Student: What chemical problem does this site on electron transfer flavoprotein regulatory factor 1, from Anatidae, pose for a binder?

Tutor: Its largely helical surface mixes leucines and aromatic rings with arginines and lysines, so a binder must cover oily patches while accommodating charges beside them. All structures and binding effects here are computed, not measured.

Student: The target sequence is: GRMASSLRGEVLNLYKNLLYLGREYPKGADYFRSRLKAAFLKNKDVKDPEKIKQLIARGEFVIKELEALYFLRKYRAMKQRYYDDKE

The starting minibinder, 92 residues long, is: MDKEKVLKFVDDMLEIIEKAEKSEDEEPYVKELAFLLIELSADLTFIDDPDEDVKEVLSLAKQIKRKLFEPLSPRVREEIRAILERIREIAQ

Substitutions are always in the binder, and the reference is the best design so far. Binder F69, in helix 3, packs against target F71, L72 and Y75. Can the F69Y mutant out-bind the starting design?

Tutor: Yes, it is predicted to, and it becomes the reference. Tyrosine keeps the same partners, so the contacts don't explain the gain.

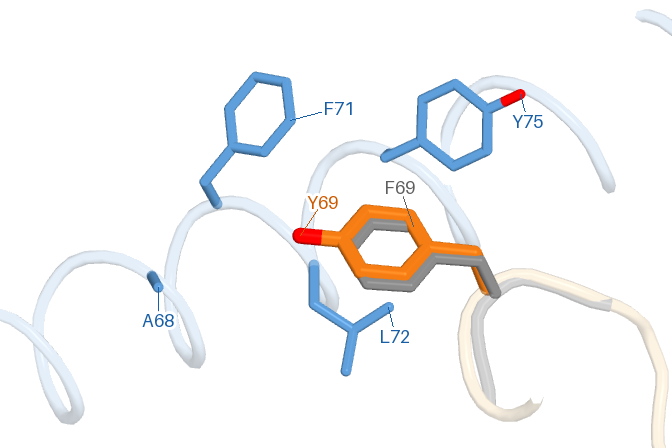
F69Y beside target F71, L72 and Y75, with the old side chain gray, the new one orange and target residues blue. Here and below, any dashes link polar atoms that lie close in one sampled model; the description keeps to bonds found in a majority of the models.

Student: In helix 2, F35 touches target Y25, P26, L66 and L69, while S41 and A42 touch target F61. With F35T, S41A and A42M, does binding go down?

Tutor: No, predicted binding goes up, and all three carry forward. The binder shifts: T35 meets target K27, A41 only grazes the surface, and M42 reaches target F32, R35 and V62. Methionine's long, flexible chain may help, but no substitution is isolated.

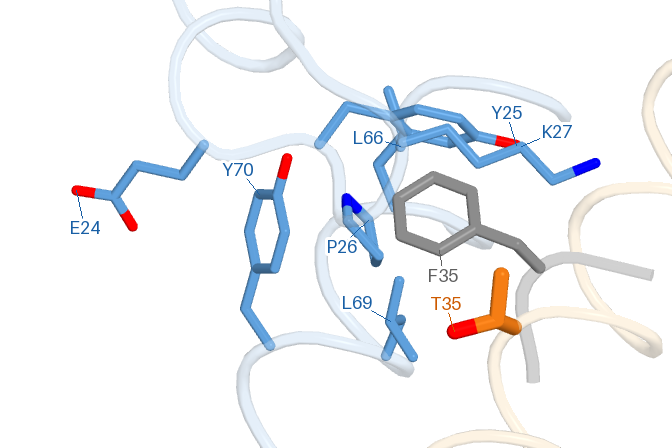
F35T with target Y25, P26, K27, L66 and L69.

Student: I38, in helix 2, lies against target Y25, E65, L66 and L69. How would you rate I38R?

Tutor: Very harmful, most likely: no reliable complex is predicted. A long, charged side chain probably fits poorly against this largely hydrophobic patch.

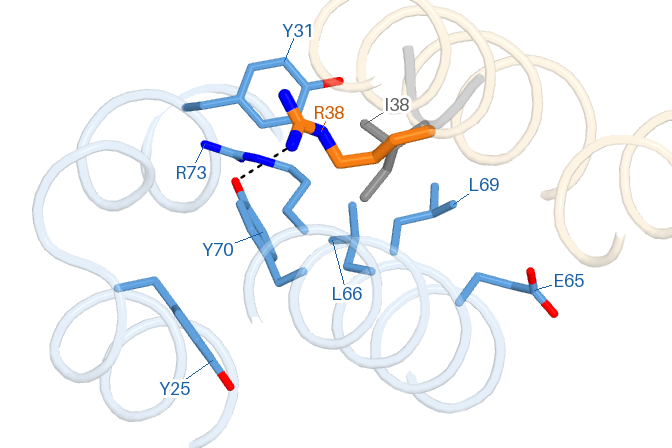
I38R near target Y25, E65, L66 and L69.

Student: T35 touches target K27; F46, ending helix 2, touches target A39, F40 and V62; Y69 covers target F71, L72 and Y75. What is the effect of T35D, F46V and Y69L?

Tutor: Neutral: predicted binding is about unaltered, so the reference stays. D35 pairs with target R73, V46 makes little contact, and binder L69 keeps tyrosine's partners. Gains and losses may cancel.

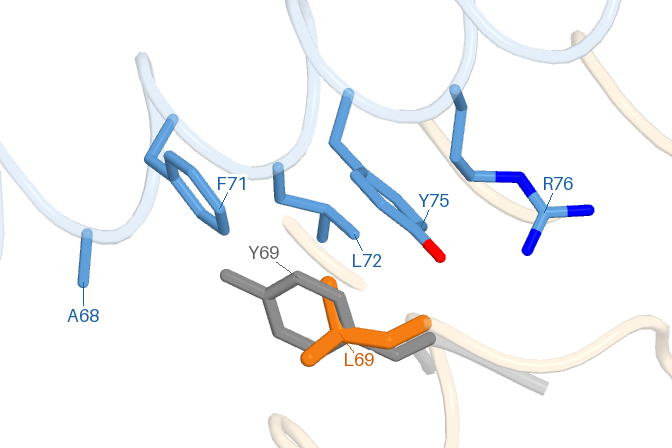
Y69L facing target F71, L72 and Y75.

Student: So F46 still rests on target A39, F40 and V62. Good or bad for binding: F46E?

Tutor: Very good, by prediction, and this is the new reference. E46 has a backbone hydrogen bond with target R58, binder D48 gains a salt bridge to that arginine, and binder A41 settles against target F61 and E65. An acid may suit this basic neighbourhood, though the glutamate forms no salt bridge itself.

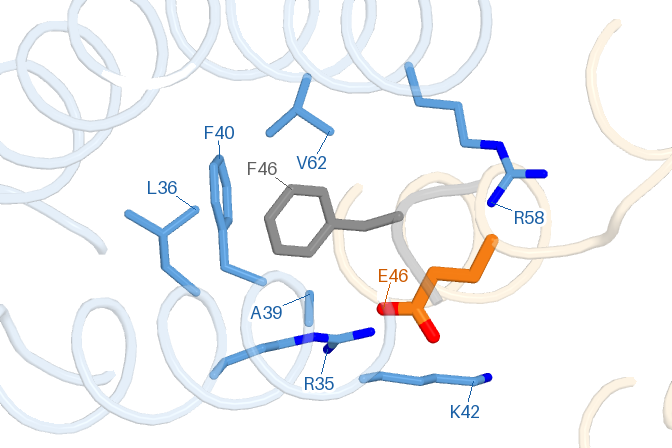
F46E among target R35, A39, F40, R58 and V62.

Student: M42 touches target Y25, R35 and V62, E46 bonds with target R58, and Y69 covers its usual patch. Can a mutant with M42E, E46D and Y69S out-bind the reference?

Tutor: No, it is predicted to fall far short, with no dependable binding arrangement. Stripping hydrophobic surface from two contact points is a plausible cause, but the substitutions cannot be separated.

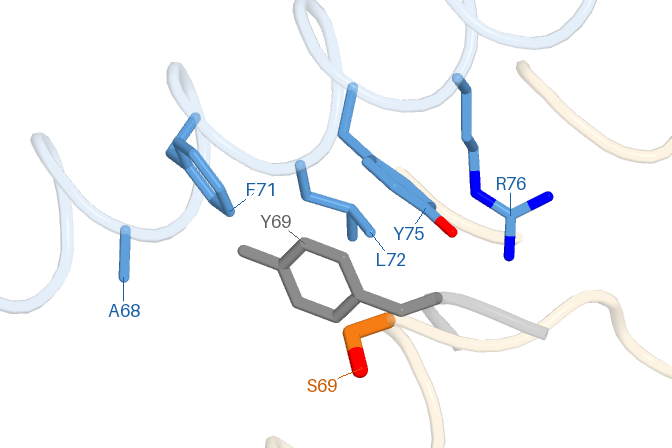
Y69S near target F71, L72 and Y75.

Student: I38 sits by target Y25, E65, L66 and L69. L68, in helix 3, touches target L72, and both it and loop residue E70 have backbone hydrogen bonds with target R76. Do I38W, L68S and E70D lower binding?

Tutor: Yes, predicted binding drops sharply. W38 additionally reaches target F32 and V62, and D70 pairs with target K79, but S68 loses target L72. Tryptophan may crowd the interface, or the leucine may be missed; new contacts guarantee nothing.

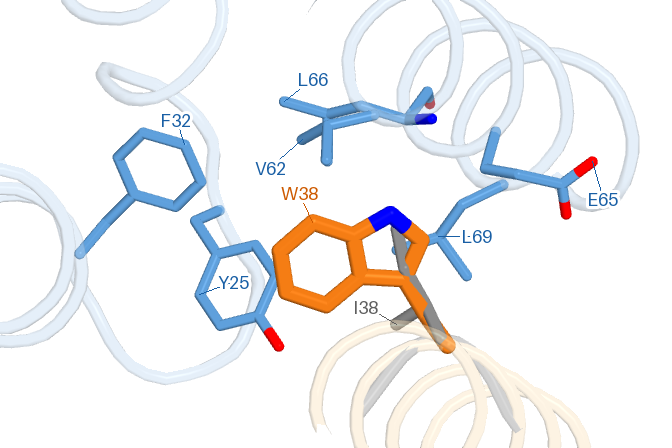
I38W with target Y25, F32, V62, E65, L66 and L69.

Student: Along helix 2, V30 touches target R76, T35 touches target P26 and K27, and T45 meets target R58 and F61. How do V30D, T35D and T45Q rate?

Tutor: Very harmful, most likely, as the model cannot place the binder with confidence. T35D appeared earlier in a tie, which casts some suspicion on the other two, although aspartates also tend to weaken helices.

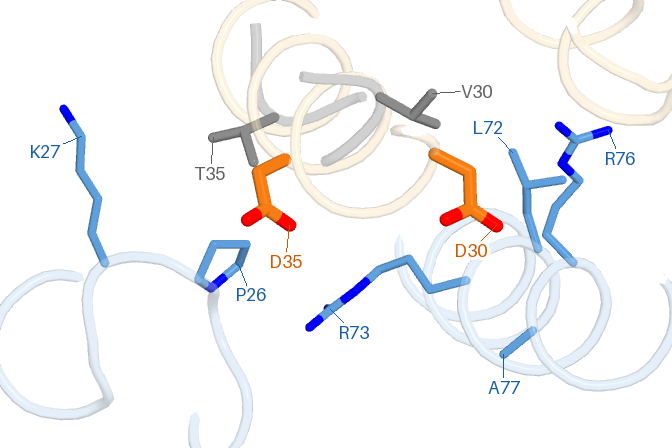
T35D and V30D near target P26, K27, R73 and R76.

Student: Binder loop residue E24 has no lasting contact, I38 occupies its patch around target L66 and L69, and E46 bonds with target R58. Characterise E24S, I38L and E46K together.

Tutor: Unfavourable: predicted binding suffers. S24 stays free, L38 loses both target leucines, and K46 keeps the backbone bond but approaches target R35. Poorer packing and charge repulsion could each contribute.

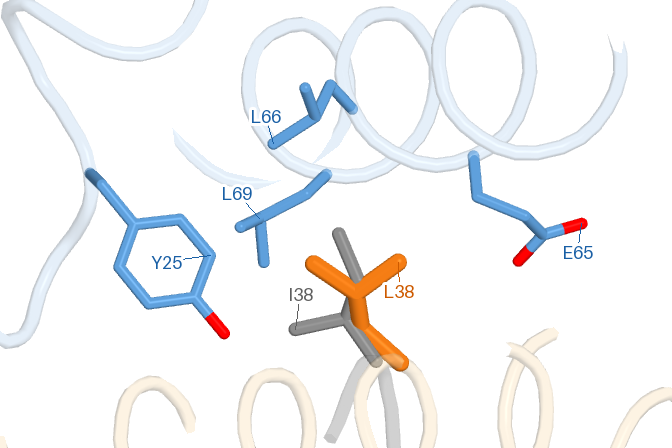
I38L beside target Y25, E65, L66 and L69.

Student: K65, in helix 3, forms a salt bridge with target E65. Is K65F good or bad?

Tutor: Neither, in the prediction, so lysine stays. The ring lies on target A68, L69 and L72, perhaps offsetting the lost bridge and some lost packing by helix 2.

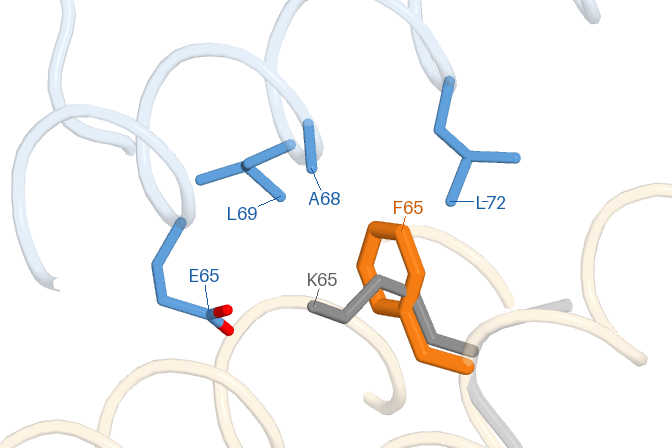
K65F with target E65, A68, L69 and L72.

Student: F9, in helix 1, has no steady hold on the target. Can F9Y beat the reference?

Tutor: No, the prediction is a tie. Tyrosine is also off the interface, which probably explains it.

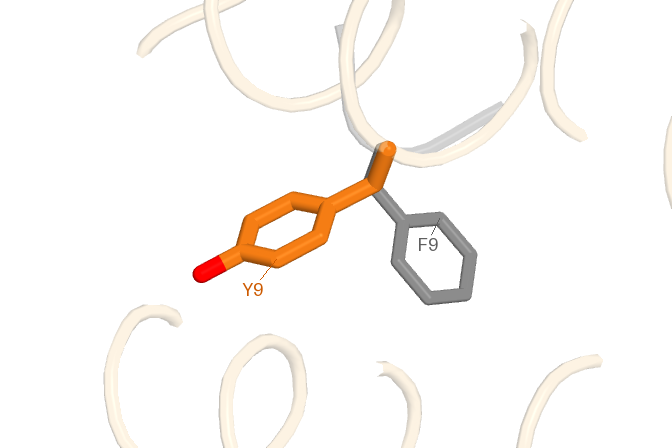
F9Y, with no target residue close enough to draw.

Student: K31, in helix 2, sits near the like charge of target R73. Does binding fall with K31D?

Tutor: No, predicted binding stays level, and the reference is unchanged. Aspartate forms a salt bridge with target R73, but at a surface, water may compete away much of the benefit.

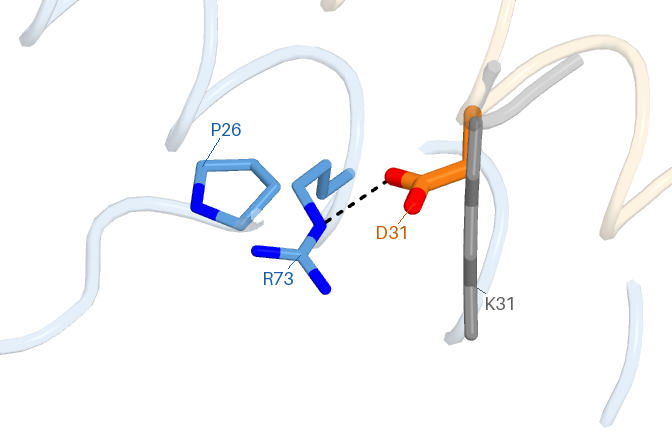
K31D near target P26 and R73.

Student: K31 thus still neighbours target R73, I38 touches target Y25, E65, L66 and L69, and loop residue P71 grazes target R76 and K79. Rate K31D, I38T and P71W together.

Tutor: Beneficial, most likely, and all three enter the reference. D31 pairs with target R73, T38 keeps only target L69, and W71 spreads over target K79, Q80 and Y83. Since K31D alone ties, the broad tryptophan contact is an attractive explanation, though it is never tested separately.

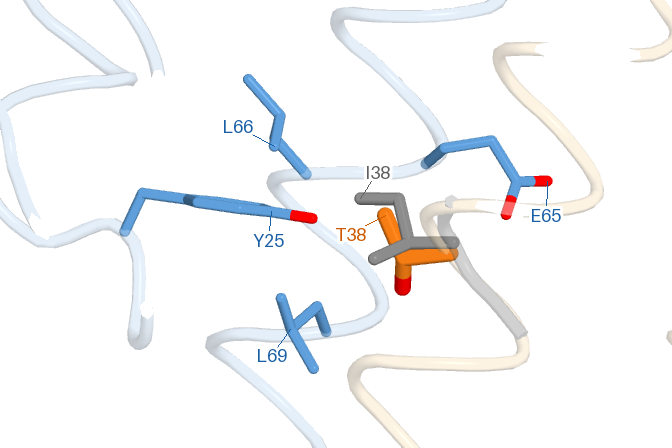
I38T beside target Y25, E65, L66 and L69.

Student: Y69 covers target F71, L72 and Y75, and now has a backbone bond with target K79. What effect does Y69L have alone?

Tutor: Neutral: predicted binding barely changes, and tyrosine stays. Leucine keeps all these contacts, suggesting that a ring is not essential here.

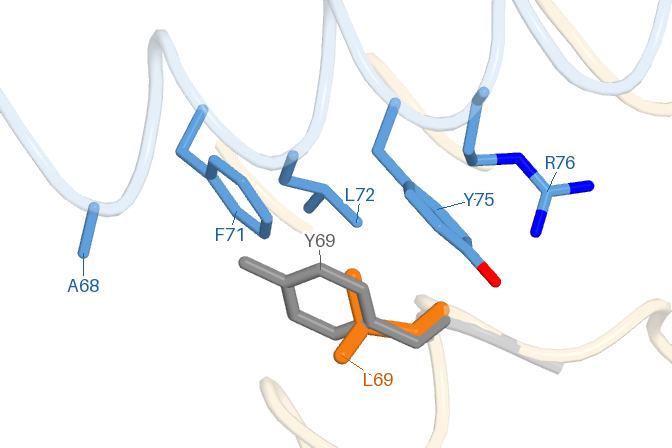
Y69L against target F71, L72 and Y75.

Student: T45 touches target F61 and has a backbone bond with target R58. Good or bad: T45V?

Tutor: Neither, as modelled, so it is not kept. The similarly shaped valine preserves both contacts and also leans on target R58; the hydroxyl seems dispensable.

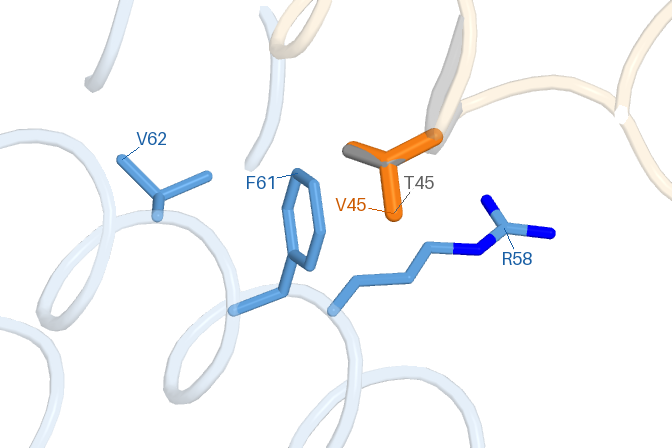
T45V with target R58, F61 and V62.

Student: Loop residue I47 just brushes target R58. Can I47D out-bind the reference?

Tutor: No, it ties in the prediction. D47 gains a salt bridge to target K42 and a backbone bond with target R58, but binder D48 loses its bridge to that arginine, possibly an even trade.

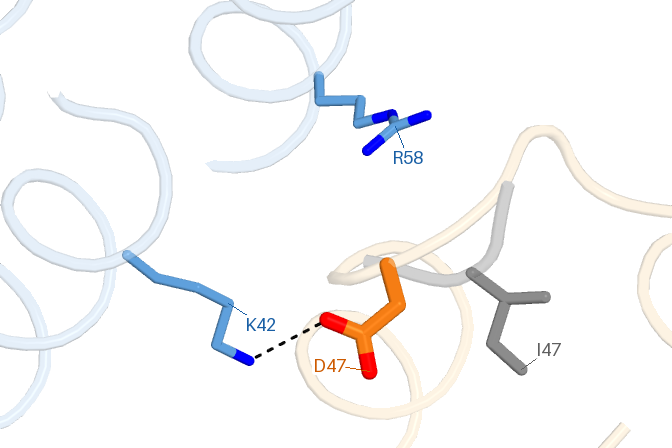
I47D near target K42 and R58.

Student: E39, in helix 2, hydrogen-bonds to target Y25 and Y31 and pairs with target R35. T45 meets target R58 and F61, and L68 meets target L72 and R76. Do E39I, T45I and L68N reduce binding?

Tutor: Yes, greatly, according to the prediction. I39 touches only target K27, I45 keeps its partners, and N68 loses steady contact. The missing polar network and leucine packing are the likeliest causes.

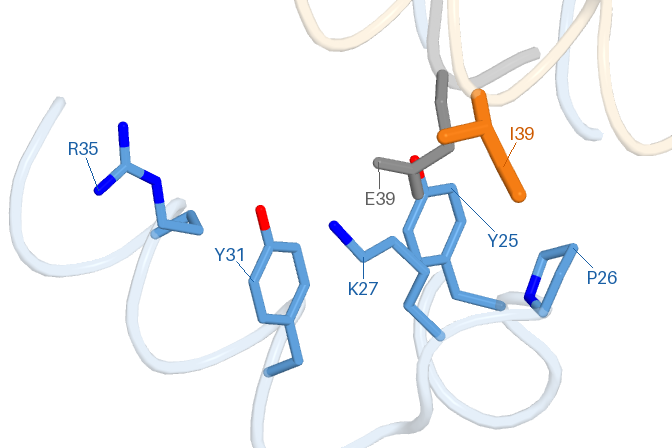
E39I among target Y25, K27, Y31 and R35.

Student: D31 rests against target R73 and forms a salt bridge with it. How does D31A rate?

Tutor: Neutral, most likely, and aspartate stays. Alanine loses the contact at no evident cost, again suggesting that this bridge adds little.

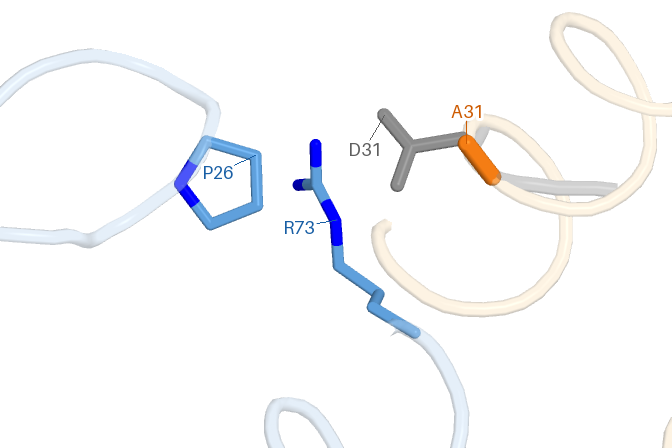
D31A near target P26 and R73.

Student: Which design is best overall?

Tutor: The one carrying K31D, F35T, I38T, S41A, A42M, F46E, F69Y and P71W, predicted to bind far better than the start.

Its sequence is: MDKEKVLKFVDDMLEIIEKAEKSEDEEPYVDELATLLTELAMDLTEIDDPDEDVKEVLSLAKQIKRKLYEWLSPRVREEIRAILERIREIAQ

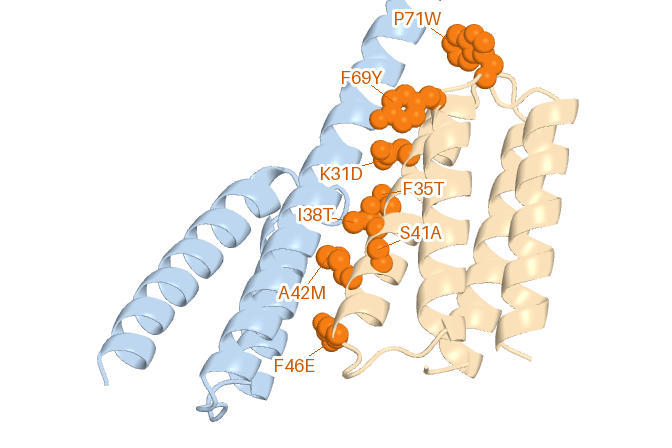
The final complex, with the target pale blue, the binder pale orange and side chains that differ from the start as orange spheres.

Student: What does this target want from a binder?

Tutor: The predictions favor hydrophobic contacts along binder helices 2 and 3, with acids near the target's arginines. On the binder, that means methionine at 42 against target F32 and V62, leucine at 68 on target L72, tyrosine or leucine at 69 over target F71 and Y75, and tryptophan at 71 by target Y83. Glutamate at 39 links target Y25, Y31 and R35, while glutamate at 46, near target R58, gives the largest gain from a lone substitution. Position 38 accepts isoleucine or threonine, 45 accepts threonine or valine, and 31 and 65 are tolerant.

The clearest thing to avoid is arginine at 38. Tryptophan there, lysine at 46, aspartate at 30, isoleucine at 39 and polar replacements at 42 or 68 are also suspect, but that evidence, like the case for M42 and W71, comes from combined substitutions. An extra salt bridge alone should not be expected to strengthen binding.